# Fitting a helical minibinder to desulfoferrodoxin

An arginine stands on a strand of the target, desulfoferrodoxin from Actinomycetota, offering a partner both a positive charge and a long side chain to lean against. Around it lie hydrophobic strand residues and a proline-containing loop. The binder facing this site was a 94-residue helical miniprotein.

Target sequence: MADAPTAGARLRNEATGVEVILVKAPTEPGLEIRPGGPVAIGKRYTCPACAAQALVVKPGAGELVCHDAVMELAQARPLPSSD

Starting binder sequence: SPEEERIIKQIRRLLRELIKRYPYKDAMYNVGELVEEGHLKIAIVNIEAVIAHIKNMVVKNAKKLSKKELEKYKELIIKLKQLLDLVKRLLAAQ

Folding the sequences together gives this model.
């Protein structure tokens, strides 16, 4: 039975060298890496349809696709300040 | 727990230094978010990935980097290893 990947899973595309780890799992199988991009080390990308999140651990000339849409760069929130 | 809160404050302080003084600030903001969200194992992988990336980039570009730039990257790796240790300690405290 084919299942969507889970949080913590790693995905790699050999042609681009891009590798990601899932922070939040997609709702369906099909999240993939294609030539394109690029994507940058340590940045998080989100699926516009299902809120899956992937963290780039190896950068390269690739793009992340989920639900047939290119995943969008997530804007990092500021660090909590002290009181 | 009080121990966890102390470690989180140390992590935040080191992250602010990393963001202010070194390249890869977007990756450090993301480490901060992962820690605040409780995704500590993923934060560890992120830090390890950044360290490996910097080492690879330095090796590939050694002839193009000045001695001062090399020392800066060496300092950055040391601080990233300190951050890694703090996040690992936070994980162990849970």

All structures and outcomes were computed rather than measured, with each effect judged by comparing the scores of predicted interfaces.

At the start, the binder's first helix lay against the target loop at Leu79 and Pro80. Its second helix crossed that arginine, Arg44, and its third covered target Ile21, Val23, Leu55 and Val57. Each variant was made from, and compared with, the best design so far, called the working design.

## The hydrophobic strands and the binder's flanking helices

The first variant combined L15V and V45L and was predicted to stabilize the complex. In helix 1, the shorter Val15 lost contact with target Leu79. In helix 3, Leu45 traded valine's contact with target Ile21 for light brushes against Gly8, Arg10 and Ile21, while binder Asn30 gained target Leu55. These mixed shifts did not clearly explain the gain, and neither change could be credited alone. Both entered the working design.

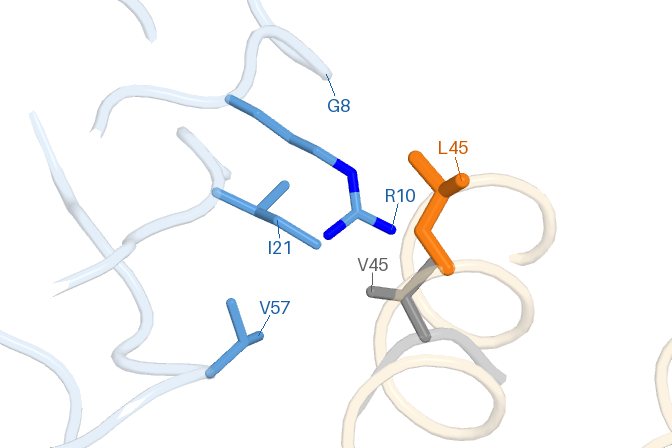
V45L beside target Gly8, Arg10, Ile21 and Val57, with the old side chain gray, the new one orange and the target's residues blue. Each close-up shows one of several predicted models, with close polar atoms joined by dashes; the discussion ignores those that don't recur across predictions.

With H39V and H53V, predicted affinity fell sharply. His39, in the binder loop before helix 3, had rested on target Val23, and valine lost that contact. His53, on helix 3, had spanned target Ile41 and Pro59, whereas valine kept only Ile41. The replacements may have been too short, and both histidines stayed.

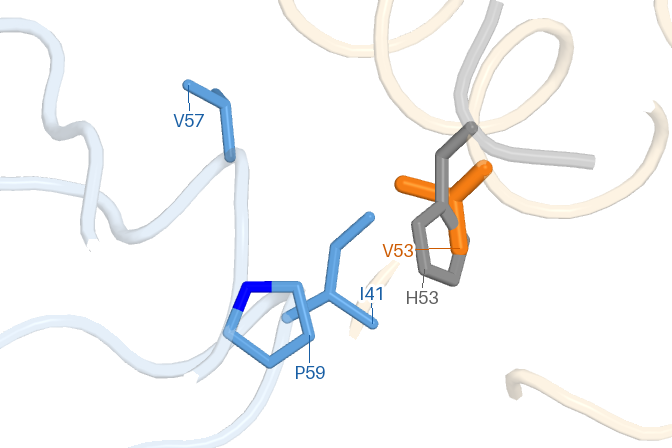
H53V near target Ile41, Val57 and Pro59.

L45I was inferior by the score. Isoleucine settled against target Ile21 but gave up leucine's glancing contacts with Gly8 and Arg10. Other contacts came and went across the binder, leaving no clear cause, and the change was dropped.

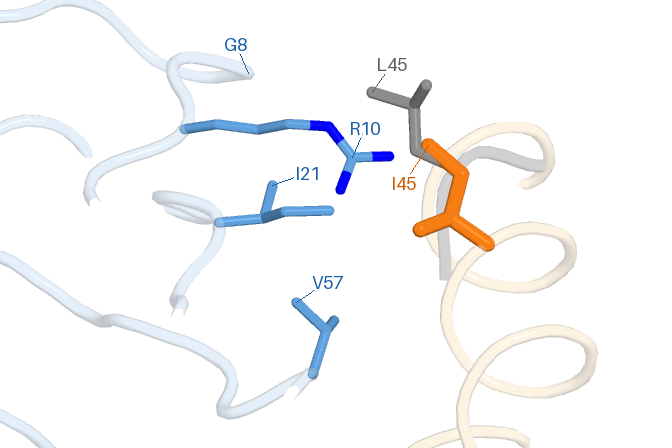
L45I with target Gly8, Arg10, Ile21 and Val57.

K20M, in helix 1, was expected to hurt and was also left out. Neither lysine nor methionine made lasting contact with the target, so the contacts offered no explanation.

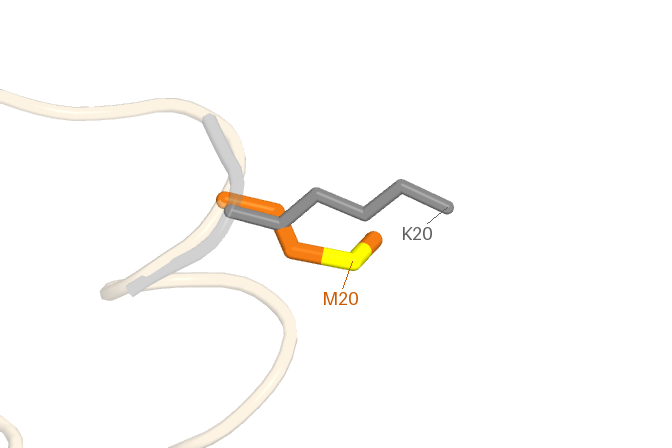
K20M, with no target residue close enough to be drawn.

## The acidic side of helix 2

The pair E36V and E37Q was strongly disfavored by the calculation. Binder Glu36 had lain against target Pro80, which valine did not reach, and Glu37's salt bridge to target Arg44 faded to a faint touch with glutamine. Binder Arg16 and Glu33 also lost their hydrogen bonds to the target loop's backbone. A looser hold on both arginine and loop probably contributed, and the glutamates were retained.

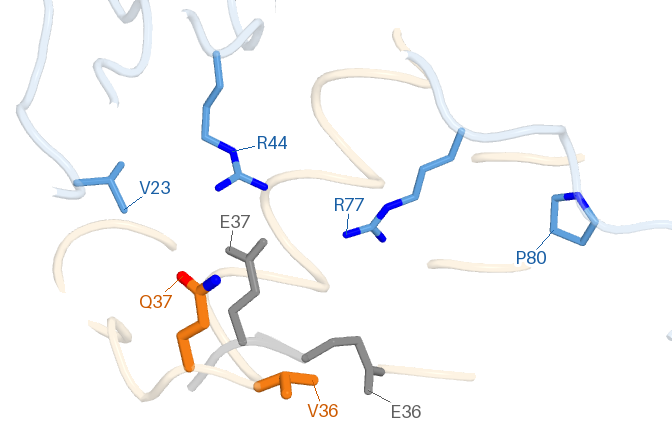
E36V and E37Q with target Val23, Arg44, Arg77 and Pro80.

E33Q was predicted to destabilize the complex. Glutamine preserved the hydrogen bond to the backbone of target Arg77 and added contact with Leu79, but a neutral amide could not keep the salt bridge to Arg44. Giving up that interaction without another hold on the arginine was the likely cost. The working design was unchanged.

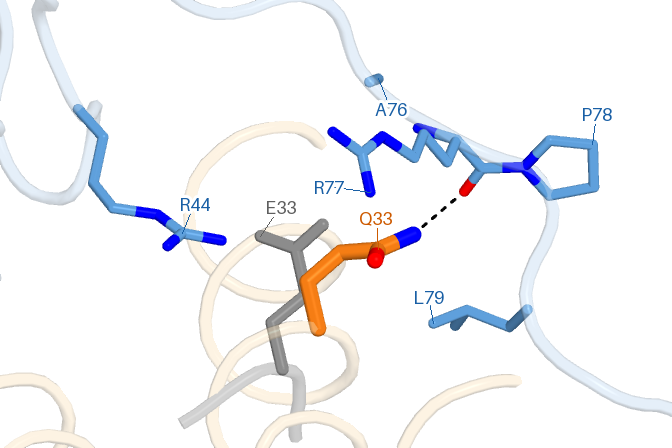
E33Q among target Arg44, Ala76, Arg77 and Leu79.

## Helix 3 and the loop before it

Predicted affinity dropped steeply with H39M and H53L, and the pair was discarded. Methionine maintained contact with target Val23, while Leu53 held target Ile41 but missed Pro59. Both histidine double variants had thus lost Pro59, suggesting that this contact mattered, although neither isolated position 53.

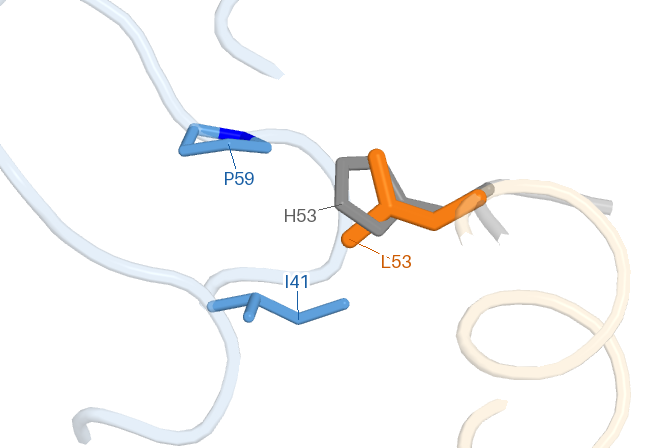
H53L beside target Ile41 and Pro59.

I42L was far inferior by the score. Binder Ile42 had touched target Gly8 and Val23, and leucine kept only Val23. On helix 2, Asn30 also lost target Leu55, and Leu34 lost Val23. Since the two isomers differ only in branching, shape seemed to matter more here than hydrophobicity, and isoleucine remained.

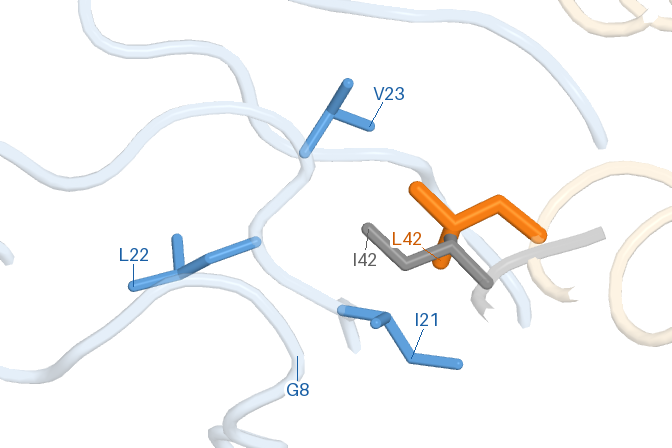
I42L with target Gly8, Ile21, Leu22 and Val23.

## Around target Gly42 and Arg44

N30L, on helix 2, was expected to hurt considerably. Asparagine had hydrogen-bonded to target Arg44 while nestling against it and Leu55. Leucine touched both, plus Gly42, but its side chain could not form the bond. Placing hydrocarbon where the arginine had a polar partner was a plausible penalty, so Asn30 stayed.

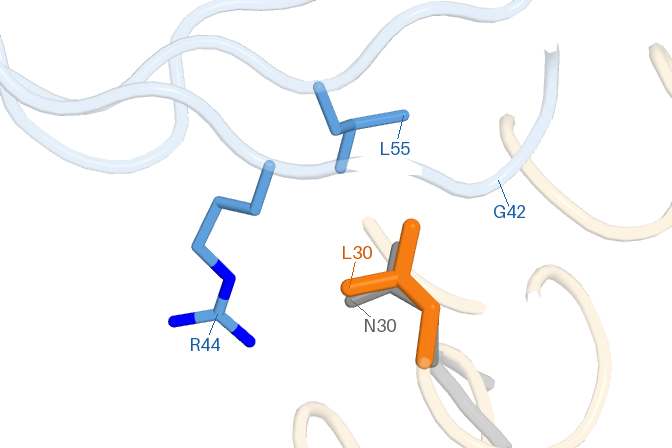
N30L amid target Gly42, Arg44 and Leu55.

A27G was disfavored by the calculation and set aside. Both residues only grazed target Ile41 and Gly42, but nearby binder Tyr24, Asp26 and Tyr29 each lost a contact. Glycine's flexibility may have loosened this end of helix 2.

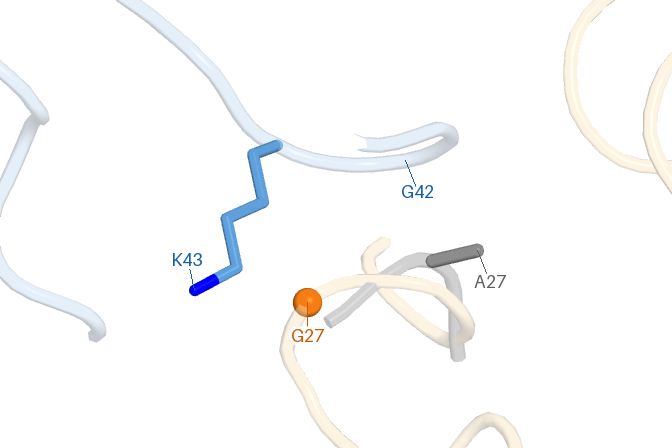
A27G near target Gly42 and Lys43, with the old binder laid onto the new pose.

Together, A27Q and L34E were predicted to destabilize the complex greatly. Gln27 gained a hydrogen bond to the backbone of target Ile41, and Glu34 a salt bridge to Arg44. However, Leu34's hydrophobic contact with target Val23 disappeared, as did binder Tyr24's contact with Ile41 and Glu33's bond to the Arg77 backbone. The new polar links apparently could not repay those losses, and neither change was kept.

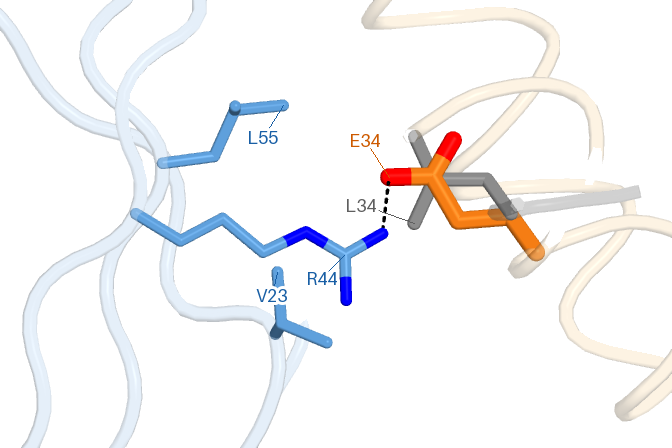
L34E beside target Val23, Arg44 and Leu55.

With E33F and L45V, predicted affinity rose. Phe33 replaced glutamate's salt bridge and backbone hydrogen bond with close contact against target Arg44 and Arg77, which fits the tendency of aromatic rings to lie along arginine side chains. Position 45 returned to valine and met target Arg10 and Ile21, while binder Val15 and Arg16 picked up Leu79. Both changes joined the working design, their separate contributions unresolved.

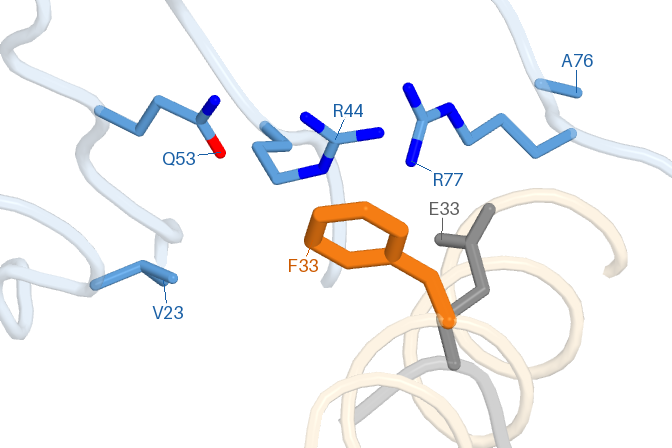
E33F with target Val23, Arg44, Gln53, Ala76 and Arg77.

## The target loop from Ala76 to Pro80

E36M with E37K proved much inferior by the score. Glu36 had contacted target Pro80 and Glu37 had skimmed Arg77, but neither replacement engaged the target. Binder Phe33 lost Arg77 as well. Lysine may have been repelled by the target's arginines, though the pairing left that uncertain. Both glutamates stayed.

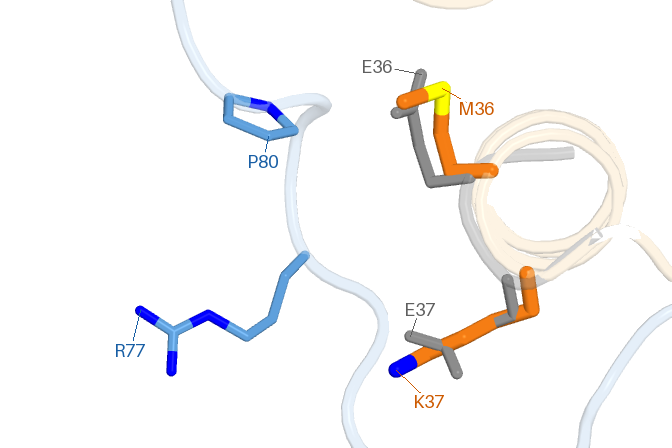
E36M and E37K near target Arg77 and Pro80.

The combination of R16K and Y29D was heavily disfavored by the calculation and was not adopted. Binder Arg16 had leaned on target Leu79 and hydrogen-bonded to the Pro80 backbone, while Tyr29 had covered target Ala76 and Arg77. All these contacts vanished, presumably weakening the hold on the loop, even though lysine preserved arginine's charge.

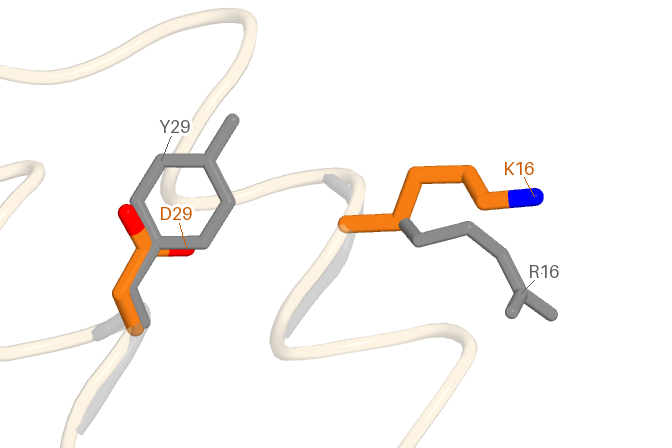
R16K and Y29D, with the old binder laid onto the new pose and no target residue close enough to be drawn.

## Target Leu55 and its surroundings

N46L, on helix 3, was expected to help and became part of the working design. Like asparagine, leucine sat against target Leu55, and binder Val50 now reached target Ile41. A nonpolar side chain probably suited the target leucine better than an amide of similar size.

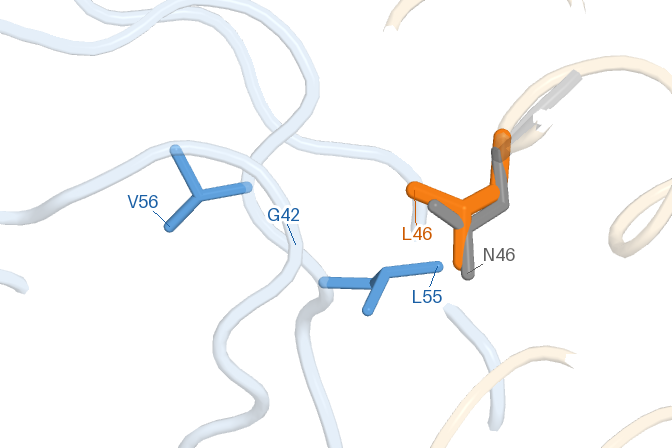
N46L beside target Gly42, Leu55 and Val56.

R13N and H53Y left predicted affinity essentially unchanged. Position 13, in helix 1, had no stable target contact in either form, and Tyr53 spanned target Ile41 and Pro59 just as histidine had. Another flat ring therefore seemed acceptable there, but the pair was not carried forward.

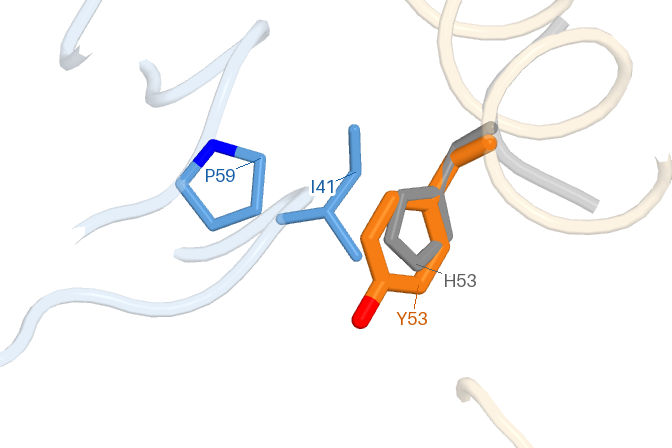
H53Y with target Ile41 and Pro59.

F33D was predicted to destabilize the complex. Aspartate hydrogen-bonded to the backbone of target Arg77, and binder Glu37 gained a salt bridge to Arg44, but the ring's contacts with both arginines were gone. That broad surface appeared to be worth more than the added polar links, and Phe33 remained.

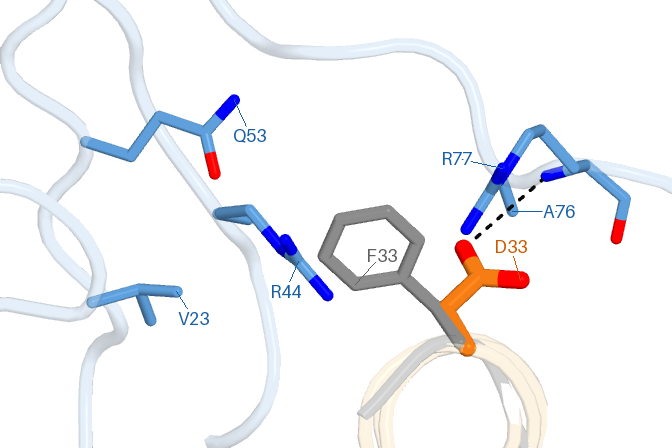
F33D among target Val23, Arg44, Gln53, Ala76 and Arg77.

A49W made predicted affinity fall a long way. Tryptophan kept alanine's contact with target Val57 and extended to Lys58, but along helix 3, Ile42 lost target Val23 and His53 lost Pro59. The bulky ring may have wedged the helix away from the target, and alanine was retained.

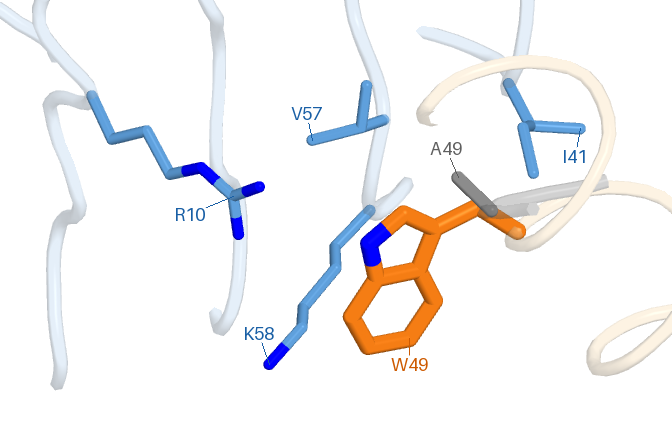
A49W near target Arg10, Ile41, Val57 and Lys58.

## The whole interface

The best design overall was the working design after N46L, which was far superior to the start by the score and had a confidently predicted interface. It carried L15V, E33F and N46L, with position 45 back at its original valine.

Final binder sequence: SPEEERIIKQIRRLVRELIKRYPYKDAMYNVGFLVEEGHLKIAIVLIEAVIAHIKNMVVKNAKKLSKKELEKYKELIIKLKQLLDLVKRLLAAQ

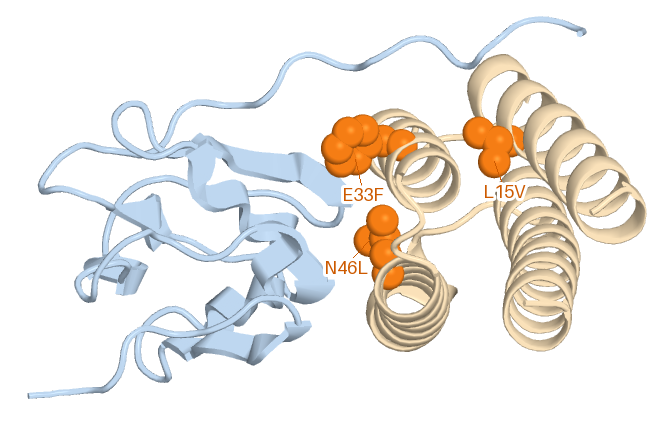
The final complex, with the target pale blue, the binder pale orange and the side chains that differ from the start as orange spheres.

Over the target's strands, the predictions favored closely fitted hydrophobic side chains on the binder: Leu34 on Val23, Ile42 on Ile21 and Val23, Leu46 on Leu55, and a small Ala49 on Val57. A ring at binder position 53, histidine or tyrosine, appeared to suit target Ile41 and Pro59.

Around target Arg44 and the adjoining loop, they favored a mixture: a hydrogen-bonding Asn30 and an aromatic Phe33 against both arginines. Paired changes also supported keeping binder Arg16, Tyr29, Glu36 and Glu37 along that loop.

They disfavored glycine at binder position 27, leucine at 30 or 42, great bulk at 49, and removing the acidic pair at 36 and 37. New hydrogen bonds and salt bridges were also a poor predicted trade when they displaced hydrophobic or aromatic contact.